Interviewer: A lone arginine stands out at this site, on a helix beside a patch of leucines. The target is a HicB-like antitoxin domain-containing protein from Methylococcaceae, and the binder is a nanobody.

Target: MEKIFFNGKLSKLERVKMKLLAIIQPTNKGLTKNFSAYSPDIPGCIANGSTEEKALEALKITITHQIQSLERLGLEPPKHYCKVKILEIEANENRQDNYFAYLNRLQ

Starting nanobody: QWQLVESGGGLVQAGGSLRLSCTASGFISPFTSMGWYRQTAGNEREWVAFILFNGYLKYADSVKGRFTISRDNAKNTVYLQMNSLKPEDTAVYYCAAYDPLTDDLSWGQGTPVTVSS

Predicted structure:
Amino acid sequence: MEKIFFNGKLSKLERVKMKLLAIIQPTNKGLTKNFSAYSPDIPGCIANGSTEEKALEALKITITHQIQSLERLGLEPPKHYCKVKILEIEANENRQDNYFAYLNRLQ
Amino acid sequence: QWQLVESGGGLVQAGGSLRLSCTASGFISPFTSMGWYRQTAGNEREWVAFILFNGYLKYADSVKGRFTISRDNAKNTVYLQMNSLKPEDTAVYYCAAYDPLTDDLSWGQGTPVTVSS
């Protein structure tokens, strides 16, 4: 069953489509392989799984329950605001030179 | 099905404090959100504060900074600490619980709060 959750008007022919960012990272617990998934677009939704795919599916279920709860309780739904950027950071290229520069400033 | 029992309402002077409690009997799933609505005569119930199943807190703008919601999972109890009360906070306060797994929304009987000038 597919419904429009946020607008209050139900259409049987329209699917609810909502795009949110998901972040997945390894979070092993001792010898047990684990992945953690969360969305920066919806606070407090985090899930785990033994594979990336399982963690993502658990996250989708958790997000779905939270969106259902927000709508049913009359609260504002989440919105997609976050963007992903990849930064290039120059580090450790001249480690020795940086150390000597630091020491010279102490004088 | 849950039964929800509120307590802690009453009469208080403006600027005072009250703590409301709501205890749920029965099974509480890990996806259950709990919180509070309030209603004045002739108006629809309005939401006040919720603690969602994952611990995320939501407050209505009119109560932010004055009210604090908390939950004791061992007792299946949610609390609303109401500080700096104003006459406009006068209402019947209803506990609510929602489980998205069953689409069950349950209400308490309400506890009246009166804030006098």
């Amino acid at each position: 069953m597919e419904k429009i959750f946020f607008n209050g008007k139900l259409s049987k022919l329209e699917r609810v489509k909502m795009k949110l960012l998901a972040i997945i990272q390894p979070t092993n617990k001792g010898l047990t392989k684990n992945f953690s998934a969360y969305s920066p677009d919806i606070p407090g939704c985090i899930a785990n799984g033994s594979t990336e795919e399982k963690a993502l599916e658990a996250l989708k279920i958790t997000i779905t329950h939270q969106i259902q709860s927000l709508e049913r309780l009359g609260l504002e739904p989440p919105k997609h605001y976050c963007k992903v950027k990849i930064l290039e950071i120059e580090a450790n290229e001249n480690r020795q030179d940086n150390y000597f520069a630091y020491l010279n400033r102490l004088q | 099905q849950w039964q929800l029992v509120e307590s802690g309402g009453g009469l208080v002077q403006a600027g005072g404090s009250l703590r409301l409690s709501c205890t749920a009997s029965g099974f509480i799933s890990p996806f259950t959100s709990m919180g509070w609505y309030r209603q004045t005569a002739g108006n629809e119930r309005e939401w006040v504060a919720f603690i969602l199943f994952n611990g995320y807190l939501k407050y209505a703008d009119s109560v932010k900074g004055r009210f604090t919601i908390s939950r004791d999972n061992a007792k299946n109890t949610v609390y609303l600490q109401m500080n700096s009360l104003k006459p406009e906070d006068t209402a019947v306060y209803y506990c609510a619980a929602y489980d998205p797994l069953t689409d069950d929304l349950s209400w308490g009987q309400g506890t009246p709060v009166t804030v006098s000038s």

How do they meet?

Designer: The binder's CDR3 lies against the target helix from His65 to Leu73, while CDR2 reaches both the helix and the neighbouring loops. Every structure and outcome here is computed, with nothing measured. Numbering is sequential along each chain and follows no antibody scheme.

Interviewer: What happens with Y98L, in CDR3?

Designer: It ranks far worse than the start. The binder's Tyr98 rests against the target's Ser69, Arg72 and Leu73, and with leucine no reliable binding arrangement emerges. Leucine is hydrophobic, but probably cannot span that stretch of helix as a broad ring does.

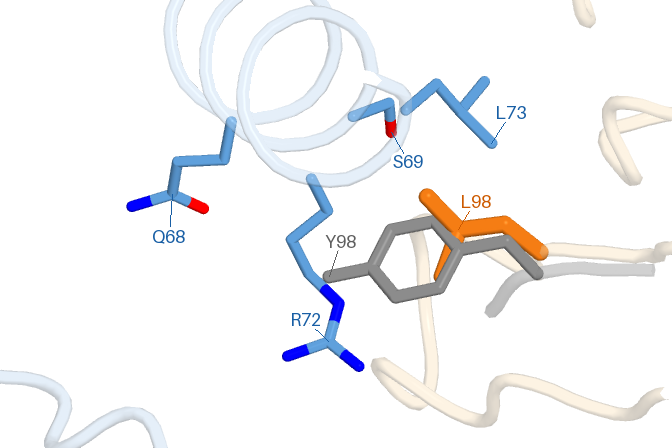
Y98L beside target Gln68, Ser69, Arg72 and Leu73, with the old side chain gray, the new one orange and target residues blue. Only one of the repeated predictions is pictured each time, with dashes for its possible hydrogen bonds; the description keeps to bonds found in a majority of the models.

Interviewer: And P100H, in the same loop?

Designer: That ranks lower. The binder's Pro100 sits against target His65 and Gln68, whereas the histidine variant cannot be placed with confidence. A bulkier side chain may have too little room so close to the helix.

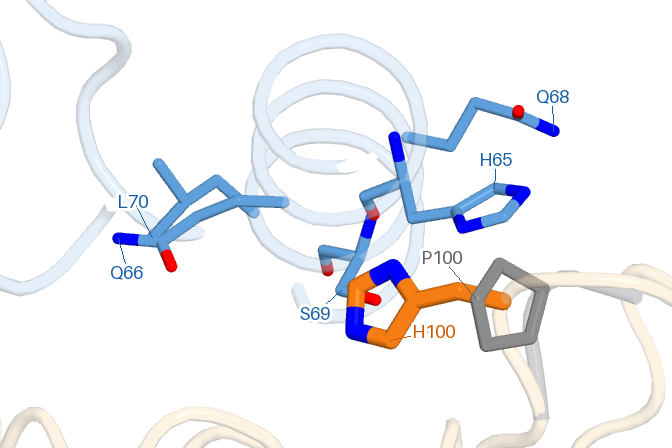
P100H laid onto the earlier pose, near target His65, Gln68 and Ser69.

Interviewer: What about N54Q, in CDR2?

Designer: The modelled interface improves, and this becomes the working design. Asparagine hydrogen-bonds to the target's Gln66 and Gly44 backbone. Glutamine, one carbon longer, still touches Gly44 but bonds to the target's Ile46 backbone instead. The binder's Phe53 backbone now bonds to Gln66, and its Tyr56 settles against target Gln66 and Leu70. The extra reach seems to suit the neighbours too.

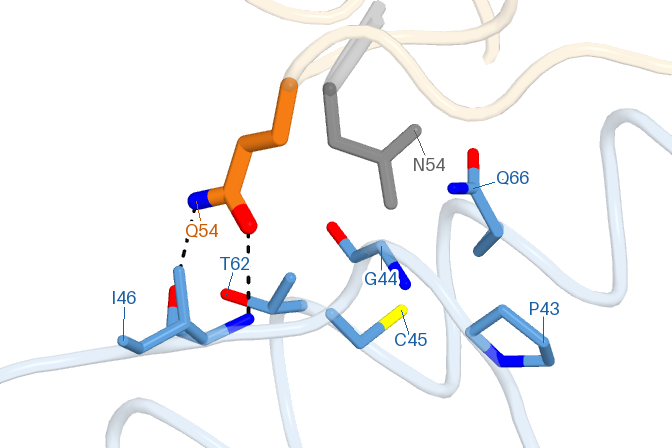
N54Q with target Gly44, Ile46 and Gln66.

Interviewer: How does F53Q/Y56M/Y98E fare?

Designer: It is predicted to destabilize the complex greatly, and yields no dependable pose. Three binder rings go at once: Phe53 from target Thr62, His65 and Gln66; Tyr56 from Pro43, Gln66 and Leu70; and Tyr98 from the helix, where it also hydrogen-bonds to Gln68 in the working design. Lost aromatic packing is a plausible cause, but no single edit can be blamed.

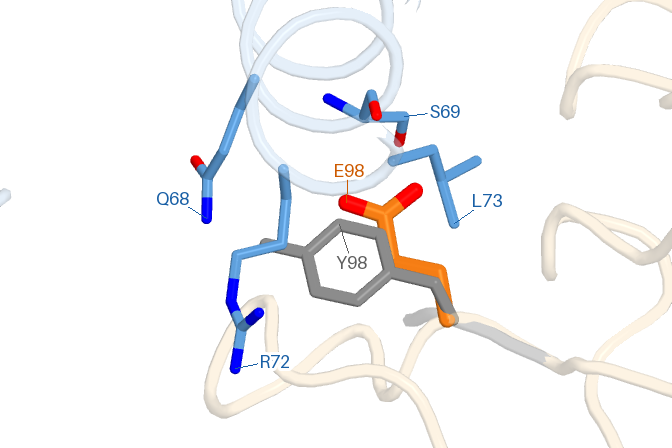
Y98E overlaid on the earlier pose, beside target Gln68, Ser69, Arg72 and Leu73.

Interviewer: What does D103N do in CDR3?

Designer: The ranking hardly moves, so aspartate stays. The binder's Asp103 forms a salt bridge with target Arg72, while neutral asparagine only grazes Arg72 and Gln68. The charge pair appears dispensable here, at least with a replacement of similar shape.

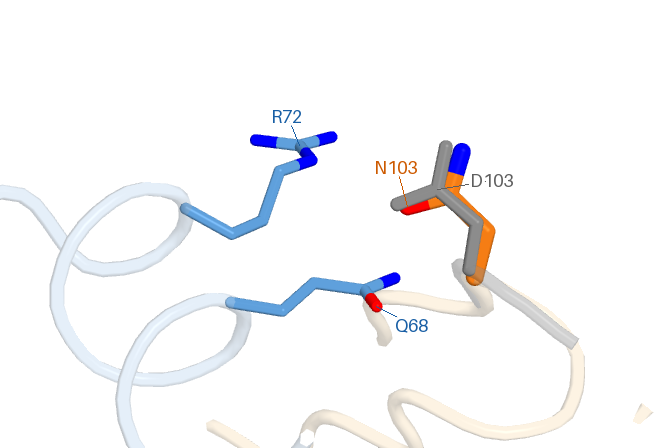
D103N near target Gln68 and Arg72.

Interviewer: And Y56T, back in CDR2?

Designer: It ranks about level and is not kept. Tyrosine lies against the target's Pro43, Gln66 and Leu70, but the smaller threonine merely brushes Pro43, Gly44 and Gln66. The binder's Lys58 also loses touch with Leu70. This suggests that the ring contributes less than its contacts imply.

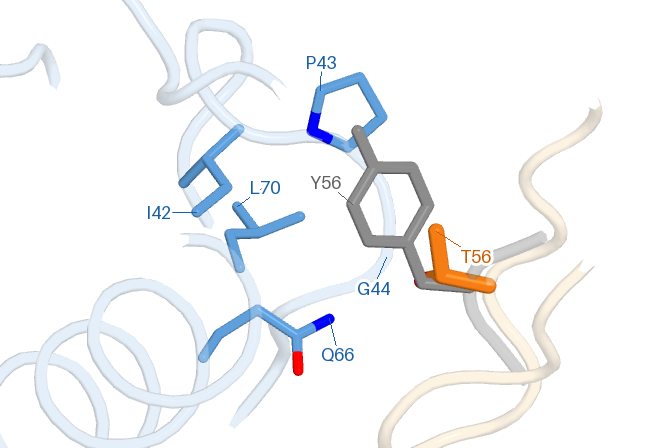
Y56T with target Pro43, Gly44, Gln66 and Leu70.

Interviewer: What comes of P100V?

Designer: The ranking is essentially unchanged, and proline remains. Valine keeps the contact with target His65 but gives up the packing and backbone hydrogen bond to Gln68. The binder also loses Phe31 against His65, Tyr56 against Leu70 and the Tyr98 bond to Gln68. The contacts don't explain why this costs so little.

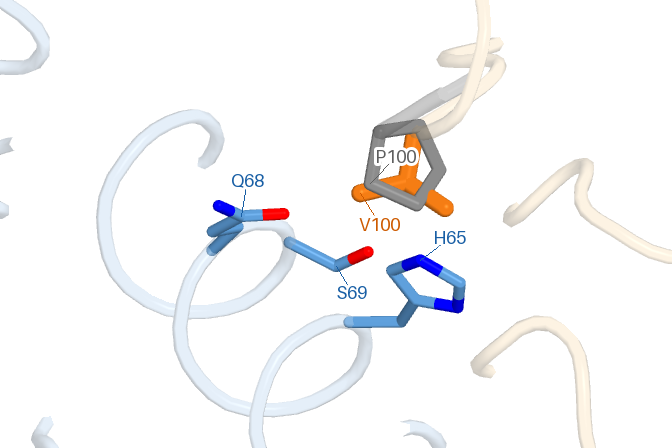
P100V beside target His65, Gln68 and Ser69.

Interviewer: What about S33A/L52H/K58I, across CDR1 and CDR2?

Designer: That round ranks far lower, with no trustworthy placement of the binder. Beforehand, its Ser33 skims target Ser69 and Leu73, its Leu52 nestles against Gln66, Ser69 and Leu70, and its Lys58 lies along Leu70 and Leu75. A polar histidine may fit poorly against Leu70, though the edits are not separated.

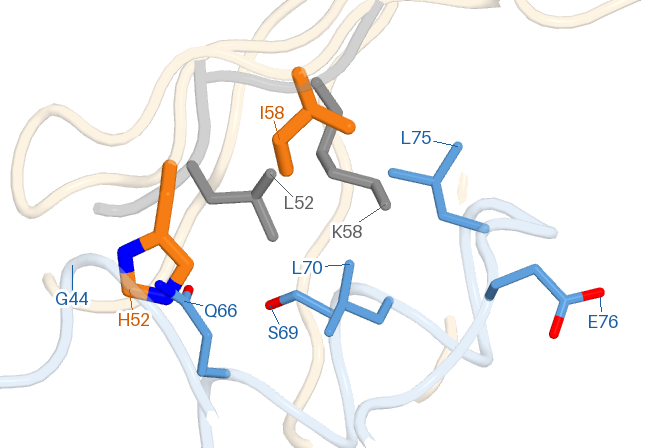
L52H/K58I laid onto the earlier pose, with target Gln66, Ser69, Leu70 and Leu75.

Interviewer: How does Y98P turn out?

Designer: The modelled interface deteriorates sharply, and no convincing pose remains. Proline can supply neither tyrosine's hydrogen bond to target Gln68 nor its broad cover of Ser69, Arg72 and Leu73. It may also distort the CDR3 backbone.

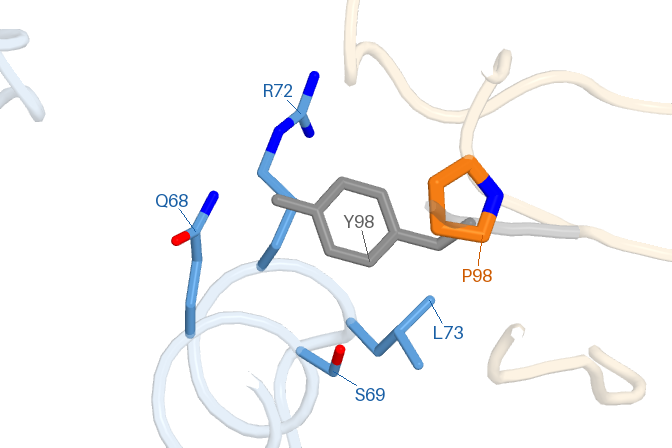
Y98P superimposed on the earlier pose, near target Gln68, Ser69, Arg72 and Leu73.

Interviewer: And F31Y/K58M/D104R, with an edit in each CDR?

Designer: Together they are predicted to stabilize the complex, and all three enter the working design. The binder's Tyr31 meets target His65 as phenylalanine does, Met58 keeps lysine's contacts with target Leu70 and Leu75, and position 104 has no lasting contact before or after. The binder's Tyr56 trades Gln66 and Leu70 for Gly44, and its Phe53 loses the backbone bond to Gln66. Uncharged methionine plausibly suits the leucines better, but the credit belongs to the set.

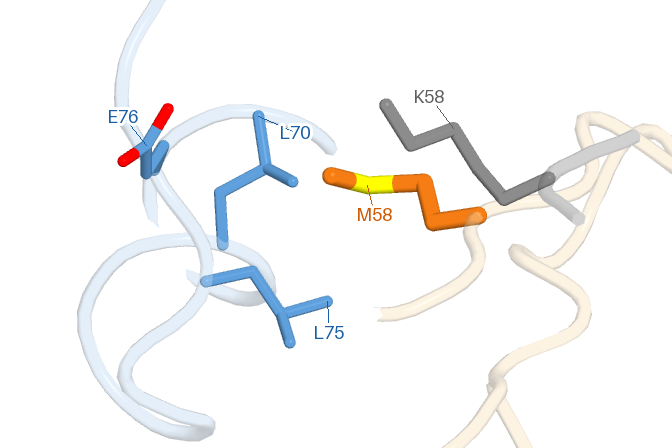
K58M beside target Leu70, Leu75 and Glu76.

Interviewer: What happens with Q54N/Y98L/P100V?

Designer: It ranks far worse than the working design. The binder's Asn54 returns to bonding target Gly44 and Gln66 in place of Ile46. Its Leu98 holds Arg72 and Leu73 but not Gln68 or Ser69, and its Val100 touches His65 and Ser69, so neither position bonds to Gln68 any longer. New contacts, including a bond from binder Ser33 to Ser69, apparently do not compensate. The earlier Y98L round makes that edit a suspect, without isolating it here.

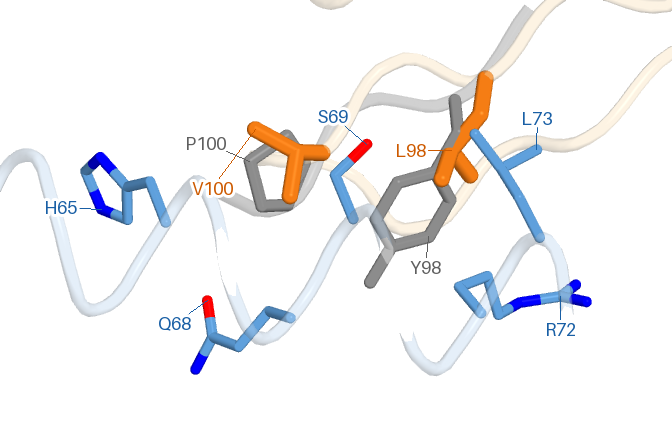
Y98L/P100V with target His65, Gln68, Ser69, Arg72 and Leu73.

Interviewer: And Y31M/F50L/Y98V?

Designer: The modelled interface deteriorates, and the binder shifts. Its Met31 lets go of target His65, and Val98 retains only Arg72, although Leu50 in CDR2 keeps phenylalanine's contacts with Leu73 and Leu75. The bond from binder Gln54 to Ile46 disappears, while binder Ser33 gains a hold on Ser69 and Leu73. Removing three rings may let the nanobody settle in a less favorable position.

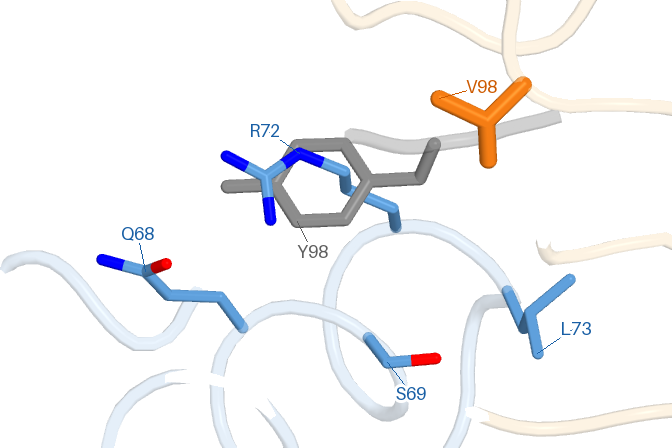
Y98V near target Gln68, Ser69, Arg72 and Leu73.

Interviewer: What does D103T give?

Designer: A design that ranks lower. Threonine loses the salt bridge to target Arg72 and finds no steady partner, and the binder's Phe53 comes away from His65. Since asparagine is tolerated in an earlier working design, charge alone is an unlikely explanation. Threonine's branched shape, or the edits adopted since, could matter.

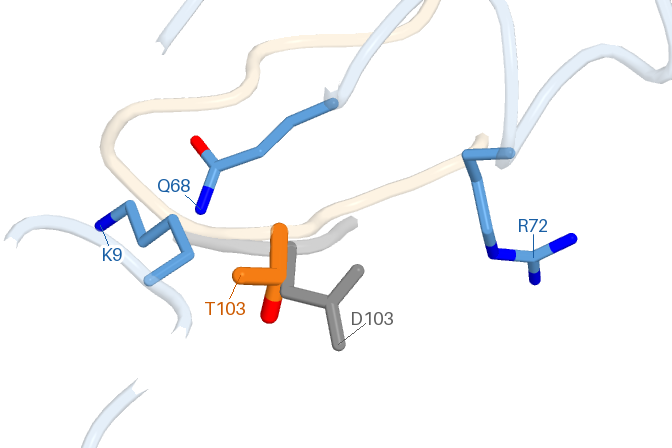
D103T with target Lys9, Gln68 and Arg72.

Interviewer: How about P100A?

Designer: It ranks higher and is carried forward. Alanine keeps the contact with target His65 and the backbone hydrogen bond to Gln68, shedding only proline's packing against Gln68. No new contact explains the gain. Perhaps a small, less constrained residue lets the loop sit more comfortably, which would fit valine being neutral and histidine unfavorable.

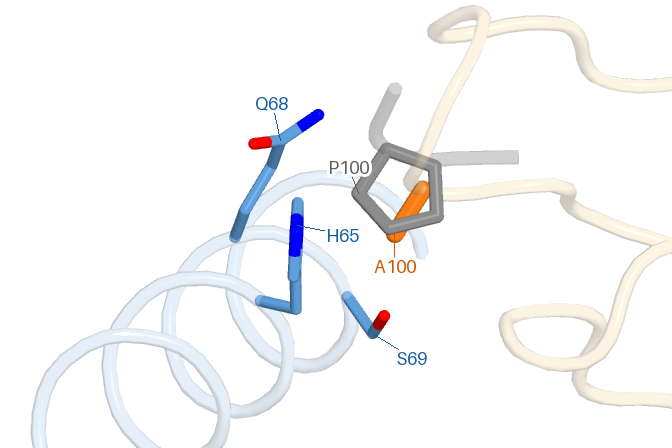
P100A beside target His65, Gln68 and Ser69.

Interviewer: What about S33V, in CDR1?

Designer: This edit is predicted to destabilize the complex. Valine presses on target Leu73, which serine only skims, and CDR2 gains contacts with target Pro43 and Gly44. However, the binder's Gln54 loses its bond to Ile46, and its Met58 leaves Leu70. Added bulk in one spot seems to disturb the fit elsewhere.

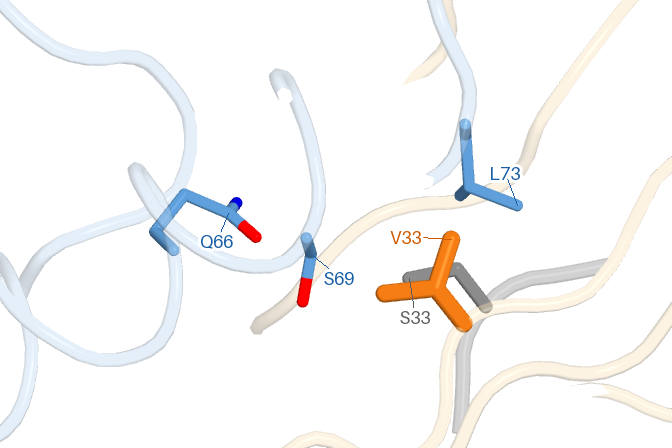
S33V with target Gln66, Ser69 and Leu73.

Interviewer: And L105W, in CDR3?

Designer: It ranks much worse. Tryptophan leans on target Arg72 just as leucine does, but the binder's framework Tyr37 loses its hydrogen bond to the Leu73 backbone. Binder Phe50 also parts from Leu75, and Tyr98 from Leu73. The large ring may wedge the nanobody away from that end of the helix.

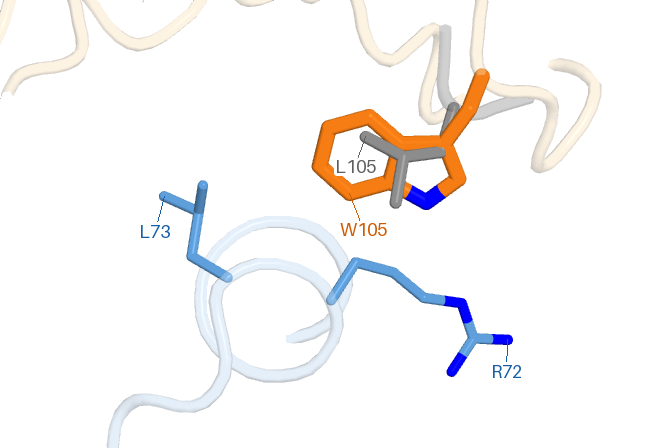
L105W beside target Arg72 and Leu73.

Interviewer: What is the result of Y98Q?

Designer: The modelled interface deteriorates severely, leaving the binder's position uncertain. Glutamine could in principle hydrogen-bond to target Gln68, but it has no ring to lay across Ser69, Arg72 and Leu73. Polarity alone appears no better a substitute for tyrosine than hydrophobicity alone.

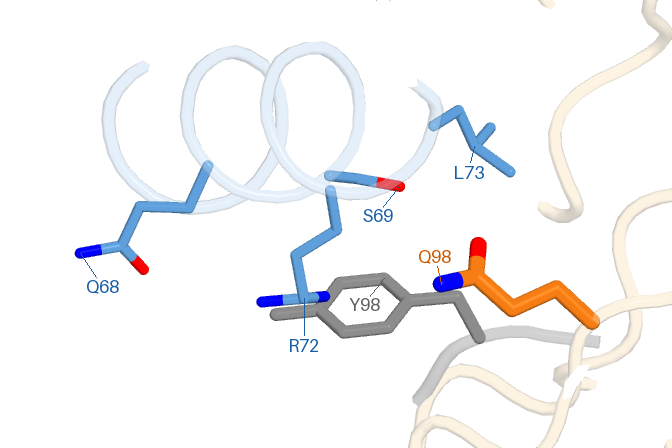
Y98Q near target Gln68, Ser69, Arg72 and Leu73.

Interviewer: Which design comes out best overall?

Designer: The one carrying F31Y/N54Q/K58M/P100A/D104R. It ranks far better than the start, and its interface is predicted with moderate confidence.

Final nanobody: QWQLVESGGGLVQAGGSLRLSCTASGFISPYTSMGWYRQTAGNEREWVAFILFQGYLMYADSVKGRFTISRDNAKNTVYLQMNSLKPEDTAVYYCAAYDALTDRLSWGQGTPVTVSS

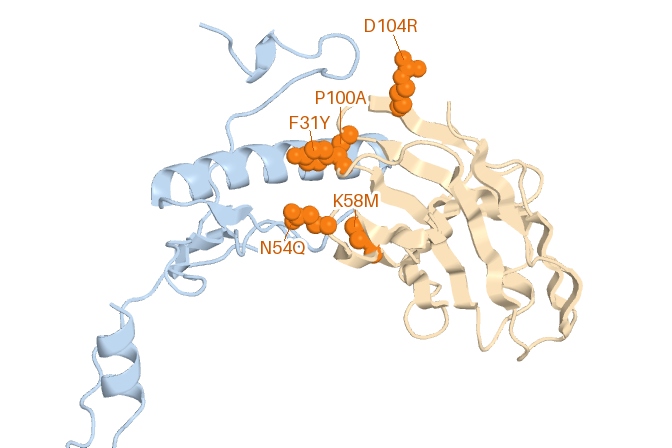
The whole final complex, with the target pale blue, the binder pale orange and side chains that differ from the start as orange spheres.

Interviewer: So what does this target want from a binder?

Designer: Most clearly, the predictions favor tyrosine at binder position 98, covering the helix and bonding to target Gln68. Every variant that replaces it ranks lower. They also favor a small alanine at 100, and glutamine at 54 to reach the target's Ile46 backbone.

Around the target's Leu70, Leu73 and Leu75, the preferred model places the binder's hydrophobic Trp47, Phe50, Leu52 and Met58, with Tyr37 bonding to the backbone. The binder's Tyr31 and Phe53 rings meet target His65. None of these is tested alone, so the support is weaker. Beside target Arg72, the predictions favor leucine at binder position 105 and aspartate or asparagine at 103, while position 56 tolerates threonine.

They argue against histidine at binder position 100, threonine at 103, valine at 33 and especially tryptophan at 105. In these models, a larger side chain can keep or gain a contact of its own while its neighbours lose theirs.